An arginine in a helix, just past a loop crowded with aspartates, stood out at this site on the target, a DUF86 domain-containing protein from Bifidobacterium.

Target: MKTTEKDVLHIVAIVRALHDAQRFLGGLSSEEFAENDEKQNAVAMAIARAGEHVKKLSKEFRESDSGVPWRGVSGMRDWIAHDYDGLDFDRLYYAVTHEVPQVLTTLQPYVEKQARVRLTKKDPFDVPRI

Starting antibody Fv: VH: QVQLQESGPGLVKPSETLSLTCTVSGFSLRKRLWHWVRQAPGKGLEWLGVINSKGKPRYNTPFTSRLTISVDTSKNQFSLKLSSVTAADTAVYYCARNGANSKMHWGQGTLVTVSS VL: EIVLTQSPDFQSVTPKEKVTITCRASQSVSDYLHWYQQKPDQSPKLLIKHASFLESGIPSRFSGSGSGTDFTLTINSLEAEDAATYYCQQSYSRPVTFGQGTKLEIK

Co-folded model of the target and the binder:
């Protein structure tokens, strides 16, 4: 099953959004995060953006890849969006600190493959397509 | 440390309303979810419902018609009212909160007996 | 709602033996499965969070494993103080649900 160019662009966007979630959380403890509305909103939005890109992946790709927890990543967005007024910040903190690193590790080969394709096709003056 | 303490009458007559209060010390009610759980004698744990600090509750389905959970942030308390009680509502009632990494912190529990 | 079914309901065990308790969820709860110990007249005490993470202050003879629908609590060398009822609990979806409990007694 071939990964489409559109699928890879969505994977890159997923990886960037998940890295943003980690960066926005920073070094806050669970208790510090629970008391910081601005950080909570920033992290929740980053996770929601990742989940939106998962939903834009081709059905063929999502169903073909064993070991990538696409439903888990999309599910993070869905329960955040449905429970915003009652957001479980402990669940969000756990997702970013424990689940996101696993997803990023699983996605790394796809990001590296895209970077290599762009390097081998680059003219010195070409701007990479994102 | 965060402490939760249940209080209220230990004896309630059938058909009346069971009313309990959980007093929280060492932690603000803000930003966390606050639960009620009960355990009938010799039985397992039964989740009743949850409330956030904004007063938005969610109830376990069998209780939606009889259960009210409320919060009073000025007293750092949240409360349970269960109407139309029967002997089947005799149980130890626990309040609890979510903590870091999805763990729950439990109060000591208070026995409520429904009897004439 | 997600039903959690524990096995066994009851077990009588000799000190120092290895004890295994299982919990099966009616649908996936990912790793949002937690284990509690409850002694008579006490509130439940958290042992294991998120399937396998030992709570601070809990002896290392306790361990947990599993993901999705099948979970295991293990006590590697049972001590007399471990006589209690053990519950699994899922926090994946509401309503929060508990297993029916597993009572361990000392022979």
């Amino acid at each position: 099953m071939k990964t489409t160019e559109k699928d890879v662009l969505h994977i890159v966007a997923i990886v960037r959004a998940l890295h943003d979630a980690q960066r926005f959380l920073g070094g806050l403890s669970s208790e510090e995060f629970a008391e910081n509305d601005e950080k909570q909103n920033a992290v929740a939005m980053a996770i929601a953006r990742a989940g939106e890109h998962v939903k834009k992946l081709s059905k063929e790709f999502r169903e073909s890849d064993s070991g990538v927890p696409w439903r888990g990543v999309s599910g993070m967005r869905d329960w955040i969006a449905h429970d915003y007024d009652g957001l479980d910040f402990d669940r969000l903190y756990y997702a970013v600190t424990h689940e996101v690193p696993q997803v990023l590790t699983t996605l790394q080969p796809y990001v590296e493959k895209q970077a290599r394709v762009r390097l081998t096709k680059k003219d010195p003056f070409d701007v990479p397509r994102i | 440390q965060v402490q939760l303490q249940e209080s209220g009458p230990g004896l309630v007559k059938p058909s009346e309303t069971l009313s309990l209060t959980c007093t929280v010390s060492g932690f603000s009610l803000r930003k966390r979810l606050w639960h009620w759980v009960r355990q009938a004698p010799g039985k397992g744990l039964e989740w009743l419902g949850v409330i956030n600090s904004k007063g938005k509750p969610r109830y376990n389905t069998p209780f939606t018609s009889r259960l009210t959970i409320s919060v009073d942030t000025s007293k750092n308390q949240f409360s349970l009212k269960l109407s139309s009680v029967t002997a089947a509502d005799t149980a130890v009632y626990y309040c609890a909160r979510n903590g870091a990494n999805s763990k729950m912190h439990w109060g000591q529990g208070t026995l409520v007996t429904v009897s004439s | 709602e997600i039903v959690l079914t524990q096995s066994p309901d009851f077990q009588s065990v000799t000190p120092k033996e290895k004890v295994t308790i299982t919990c099966r969820a009616s649908q996936s709860v990912s790793d949002y499965l937690h284990w509690y110990q409850q002694k008579p007249d006490q509130s439940p005490k958290l042992l294991i969070k998120h399937a396998s993470f030992l709570e601070s202050g809990i002896p290392s003879r306790f361990s947990g494993s599993g993901s999705g629908t099948d979970f295991t609590l293990t006590i590697n060398s049972l001590e007399a103080e471990d006589a209690a009822t053990y519950y699994c609990q899922q926090s994946y979806s509401r309503p929060v649900t508990f297993g029916q409990g597993t009572k361990l007694e000392i022979k």

All structures and binding outcomes were computed, and none was checked by experiment. Numbering is sequential along each chain. HC and LC mark the binder's heavy and light chains; unmarked residues, such as that arginine, Arg91, are the target's.

## Mutant 1

HC Asn101Met + LC Asp31Asn + LC Arg94Thr replaced an asparagine grazing Asp90 and Tyr94, an aspartate hydrogen-bonded to Tyr94 near Glu99, and an arginine salt-bridged to Asp83. Predicted affinity fell sharply. No reliable pose emerged, and the three changes could not be separated.

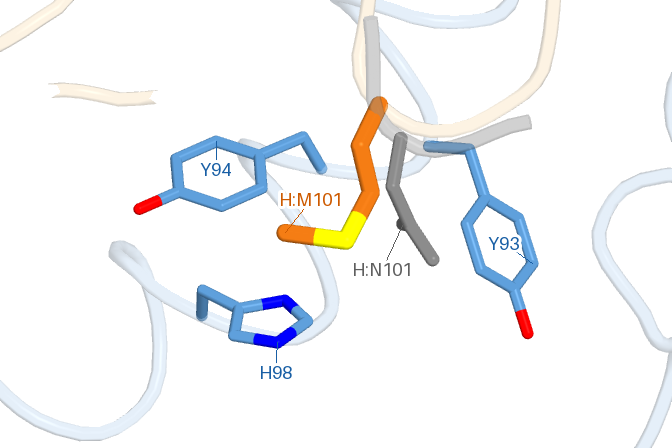
HC Asn101Met, old side chain gray and new orange, with target Tyr93, Tyr94 and His98 in blue. In every panel, a dashed line is a polar contact in that particular model; only those that persist from model to model count as bonds in the text.

## Mutant 2

LC Tyr32His altered a CDR-L1 ring that lay against Arg91 and Tyr94 and hydrogen-bonded to Glu99. The model suggested lower affinity than the parent's. The pose was uncertain, but the shorter histidine probably could not span all three partners.

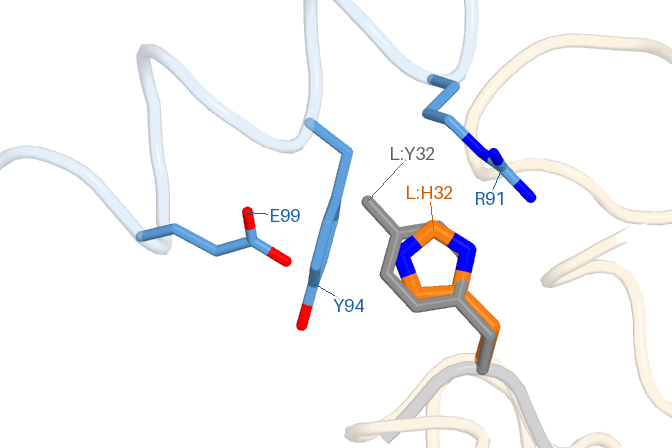
LC Tyr32His laid onto the parent's pose, with Arg91, Tyr94 and Glu99.

## Mutant 3

HC Lys103Leu removed a CDR-H3 charge with no lasting target contact. Binding was predicted to improve, and this mutant became the parent. The leucine made no steady contact either, but HC Asn101 now packed against Asp90 and Arg91 and hydrogen-bonded to the Arg91 backbone, suggesting an indirect effect on loop shape.

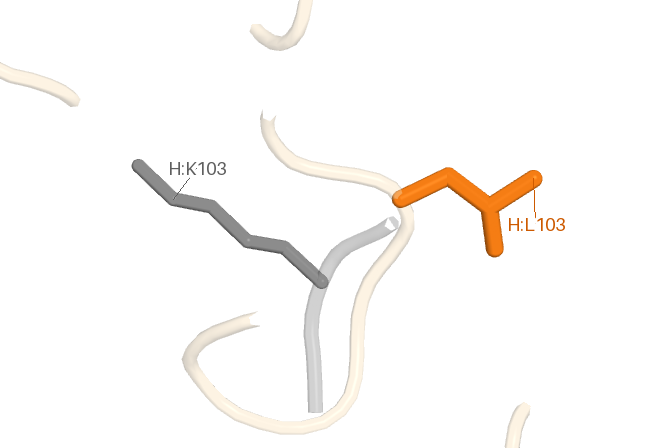
HC Lys103Leu, with no target residue near enough to draw.

## Mutant 4

HC Arg97Gly removed a side chain at the base of CDR-H3 that salt-bridged to Glu31. Against the parent, it lost heavily on predicted affinity. No dependable pose remained; glycine may have loosened the loop besides giving up the charge pair.

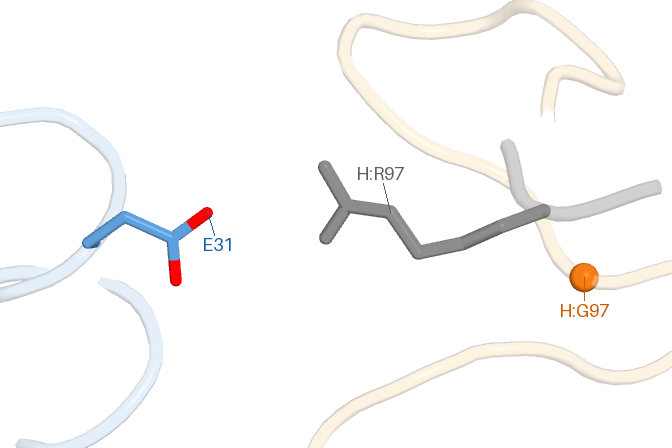
HC Arg97Gly beside Glu31.

## Mutant 5

HC Lys31Arg + HC Leu33Ser + HC Ala100Phe changed a lysine paired with Asp37, a leucine resting on Asp88 and an alanine brushing Asp90. This binder was expected to hold far less well than the parent. It could not be placed confidently, leaving the cause open.

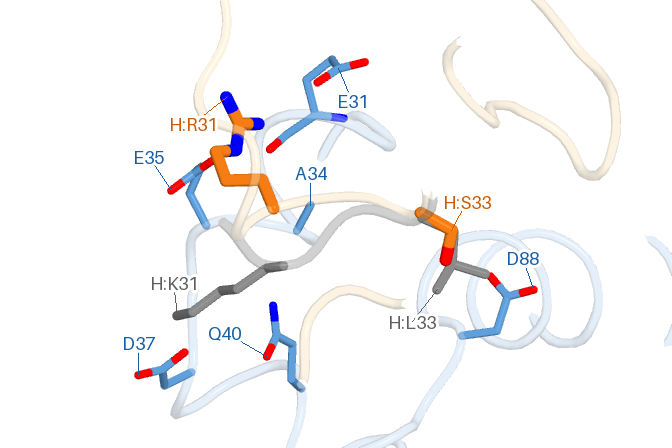
HC Lys31Arg + HC Leu33Ser on the parent's pose, near Glu35, Asp37 and Asp88.

## Mutant 6

HC Lys54Arg swapped a CDR-H2 lysine salt-bridged to Asp85. The calculation suggested essentially unchanged binding, so the parent stayed. Arginine only skimmed Gln40, Tyr84, Asp85 and Phe89, implying that the bridge had contributed little.

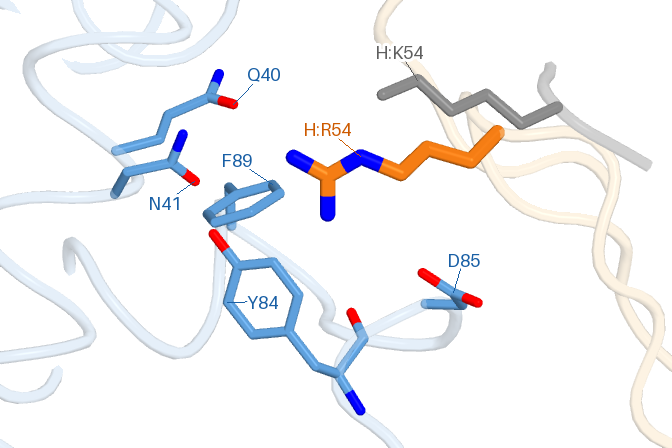
HC Lys54Arg, the parent laid onto the new pose, with Gln40, Tyr84, Asp85 and Phe89.

## Mutant 7

HC Arg32Glu reversed a CDR-H1 charge paired with Glu31 and Glu35. It weakened predicted affinity. The glutamate merely brushed Phe89, and HC Arg58 lost its Asp83 bridge. Repulsion from the acidic helix probably outweighed new contacts made by HC Leu33 and HC Lys54.

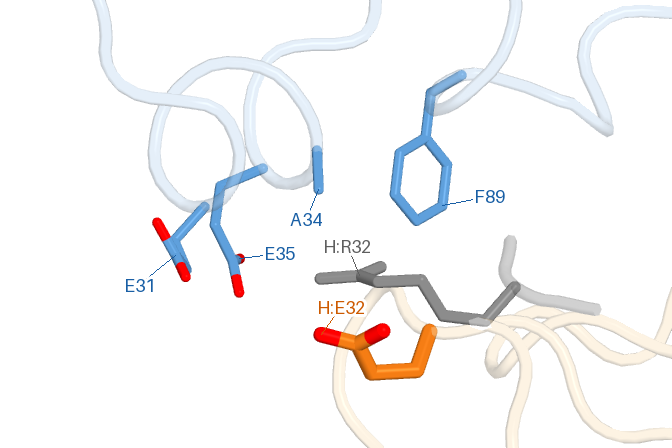
HC Arg32Glu with Glu31, Glu35 and Phe89.

## Mutant 8

HC Lys54Arg + HC Ala100Leu + HC Asn101Ile replaced the Asp85 partner, the alanine near Asp90 and the asparagine bonded to the Arg91 backbone. The model put affinity far below the parent's, with no trustworthy pose. The arginine alone had been neutral, so suspicion fell on the hydrophobic CDR-H3 pair.

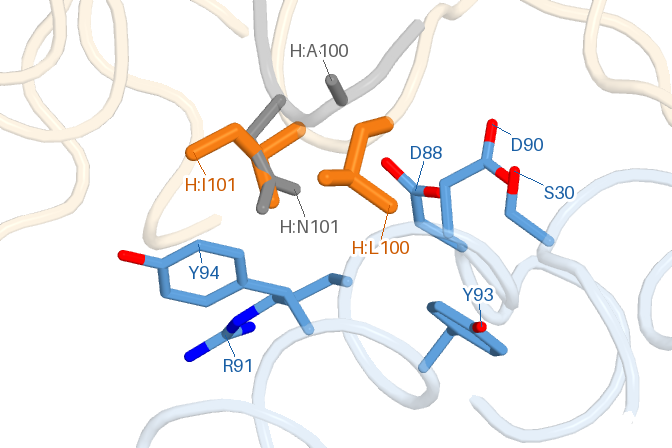
HC Ala100Leu + HC Asn101Ile near Asp90, Arg91 and Tyr94.

## Mutant 9

HC Ala100Leu + LC Ser30Asn + LC Ser93Asp changed the alanine grazing Asp90 and two serines without steady contacts. As modelled, binding stayed about the same, and the parent was kept. The leucine hydrogen-bonded to Asp90 through its backbone, while neither LC residue engaged. The new side chains apparently added little.

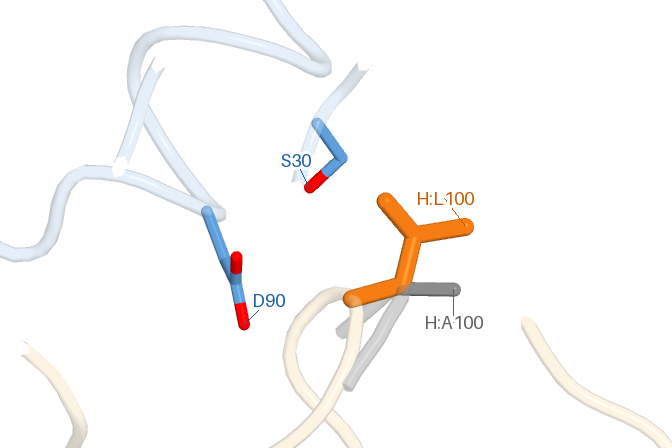
HC Ala100Leu with target Ser30 and Asp90.

## Mutant 10

HC Leu29Ile + HC Leu103Lys + LC Arg94Lys replaced two leucines lacking steady contacts and an arginine just reaching Asp88. The mutant trailed the parent in predicted affinity. The pose shifted: LC Lys94 met Tyr84 and bridged to Asp85, but HC Lys31 lost its Asp37 bridge and HC Arg32 its Glu31 bridge. Undoing mutant 3 probably contributed.

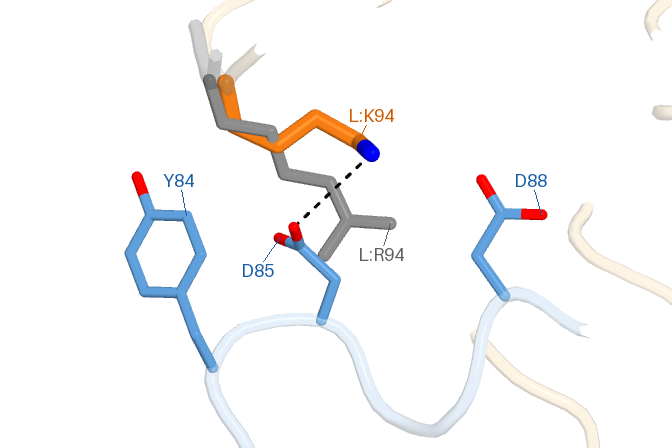
LC Arg94Lys, the parent laid onto the new pose, with Tyr84, Asp85 and Asp88.

## Mutant 11

HC Lys31Arg + HC Asn101Leu + LC Phe53Thr altered the Asp37 partner, the asparagine against Asp90 and Arg91, and a CDR-L2 ring skimming Tyr94 and His98. This binder was predicted to stick far worse than the parent. No pose was convincing; leucine's inability to form side-chain hydrogen bonds was one possible cause.

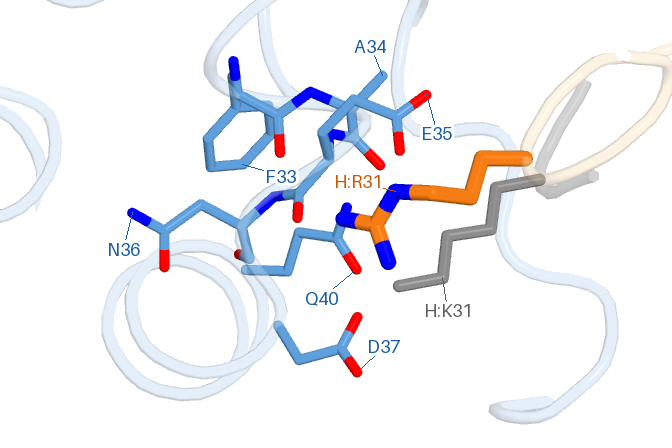
HC Lys31Arg on the parent's pose, near Glu35, Asp37 and Gln40.

## Mutant 12

HC Asn101Ser + LC Tyr32Met + LC Tyr92Leu changed three neighbours of Arg91, with LC Tyr32 also touching Tyr94 and Glu99. The calculation pointed to much poorer binding and gave no reliable pose. Disturbing Arg91's surroundings from both chains may have been too much.

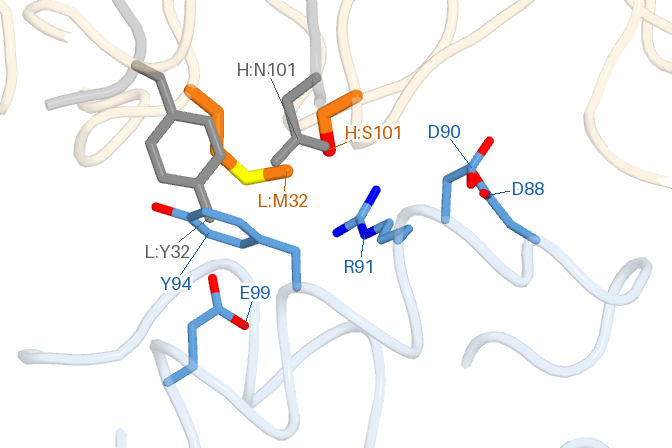
LC Tyr32Met + HC Asn101Ser with Asp90, Arg91, Tyr94 and Glu99.

## Mutant 13

HC Leu33Ser + HC Ser53Gln + HC Lys54Arg replaced the leucine on Asp88, an unengaged CDR-H2 serine and the lysine paired with Asp85. Predicted affinity rose, and this became the parent.

HC Ser33 only grazed Asp88, while HC Gln53 hydrogen-bonded to Asp88 and the Phe89 backbone. HC Arg54 bonded to Gln40 and Asn41, both longer side chains packed against Phe89, and HC Asn52 gained a bond to the Leu87 backbone. Arginine alone had been neutral, so the gain likely required one or both of its companions.

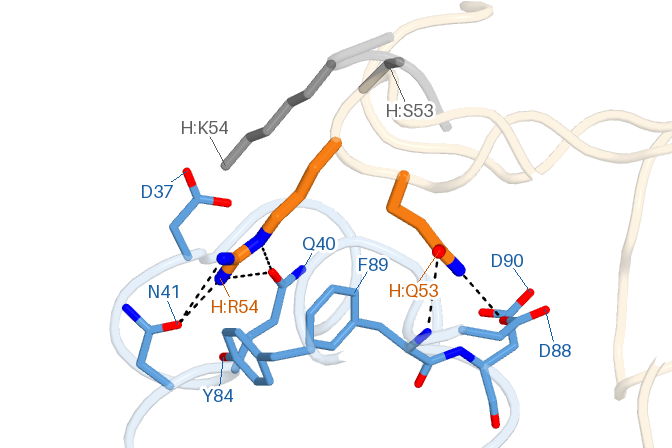
HC Ser53Gln + HC Lys54Arg, the previous parent laid onto the new pose, with Gln40, Asn41, Asp88 and Phe89.

## Mutant 14

HC Asn98Gln + LC Tyr92Phe + LC Arg94Tyr changed an asparagine bonded to Asp90, a tyrosine whose backbone bonded to Arg91, and an arginine touching Trp79 and Gly86. Modelled affinity stayed about level, and the parent remained. Glutamine bonded to Asp88 and Asp90, phenylalanine kept the backbone bond, and the new tyrosine lay on Trp79. HC Gln53 lost its hydrogen bonds while HC Lys56 gained an Asp83 bridge, so gains and losses perhaps cancelled.

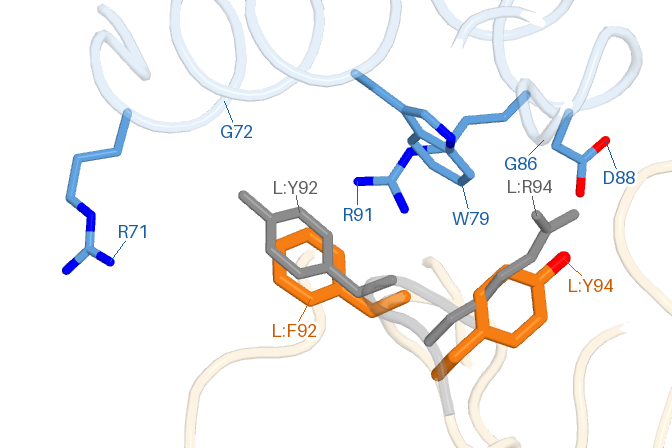
LC Tyr92Phe + LC Arg94Tyr with Trp79, Gly86 and Arg91.

## Mutant 15

HC Asn98Gln + HC Ser102Glu + LC Ser30Asn replaced the Asp90 partner, an unengaged CDR-H3 serine and a serine brushing Glu99. With these in place, weaker binding was expected. Glutamine bonded to Asp88 instead, and the other two made no steady contact. HC Gln53 and HC Asn101 lost hydrogen bonds. Extra negative charge may have suited this acidic site poorly, though it was not tested alone.

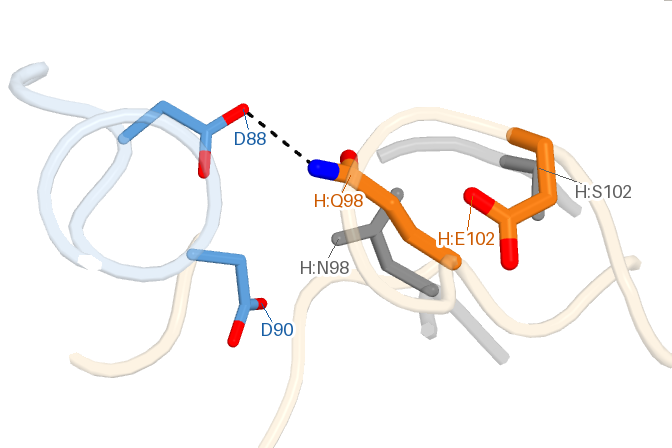
HC Asn98Gln + HC Ser102Glu with Asp88 and Asp90.

## Mutant 16

HC Ala100Leu enlarged a residue with no steady contact in this parent. It lost on predicted affinity. Leucine packed against Tyr94 and its backbone bonded to Asp90, but CDR-H2 lost bonds to Leu87, Asp88 and Phe89. Mutant 9 had tolerated this leucine, so its cost seemed to depend on the surrounding sequence.

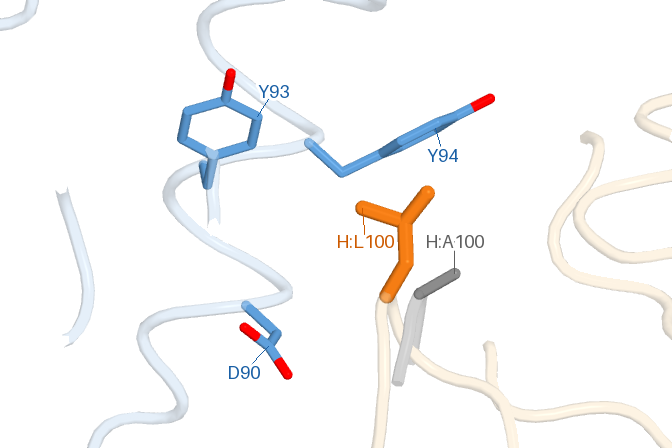
HC Ala100Leu with Asp90, Tyr93 and Tyr94.

## Mutant 17

HC Asn101His replaced the asparagine bonded to the Arg91 backbone. This binder was predicted to hold less well than the parent. Histidine kept that bond, added one to Asp88 and packed against Asp90 and Arg91. However, HC Gln53 traded its Asp88 and Phe89 bonds for Asp90, and LC Tyr32 lost its Arg91 bond. The ring may have displaced better-placed neighbours.

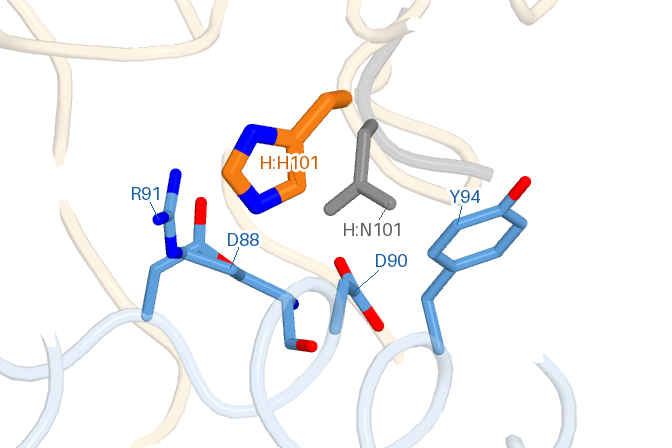
HC Asn101His with Asp88, Asp90, Arg91 and Tyr94.

## Final design and site preferences

Mutant 13 was best overall, carrying HC Leu33Ser + HC Ser53Gln + HC Lys54Arg + HC Lys103Leu. Its predicted binding was far better than the starting design's, with moderate confidence in the interface.

Final Fv: VH: QVQLQESGPGLVKPSETLSLTCTVSGFSLRKRSWHWVRQAPGKGLEWLGVINQRGKPRYNTPFTSRLTISVDTSKNQFSLKLSSVTAADTAVYYCARNGANSLMHWGQGTLVTVSS VL: EIVLTQSPDFQSVTPKEKVTITCRASQSVSDYLHWYQQKPDQSPKLLIKHASFLESGIPSRFSGSGSGTDFTLTINSLEAEDAATYYCQQSYSRPVTFGQGTKLEIK

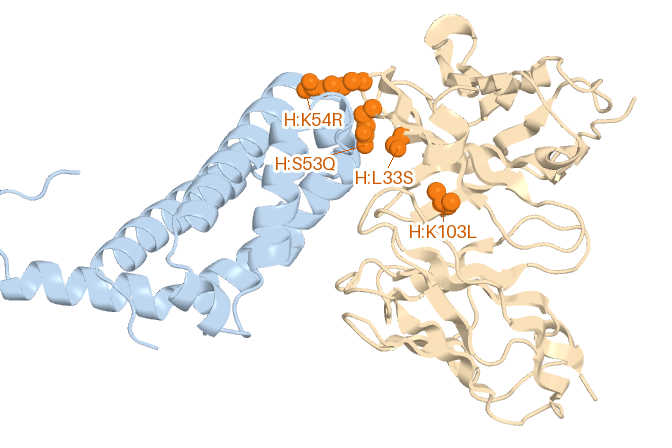
The final complex, target pale blue and binder pale orange, with changed side chains as orange spheres.

The predictions favored basic side chains facing the acidic patches: HC Lys31 at Asp37, HC Arg32 at Glu35, HC Arg58 at Asp83, and HC Arg97 near Glu31. They favored amides at HC 52, 53, 98 and 101 for hydrogen bonds along Asp85 to Arg91, with HC Gln53 accompanied by HC Ser33 and HC Arg54. LC Tyr32 linked Arg91, Tyr94 and Glu99, and leucine beat lysine at HC 103 without steady contact.

They disfavored an acid at HC 32, glycine at HC 97, histidine at LC 32 and, in the final design, leucine at HC 100. Every mutant replacing HC Asn101 fared worse, although only histidine was tried alone. Added contacts often brought no predicted gain when existing ones were lost in exchange.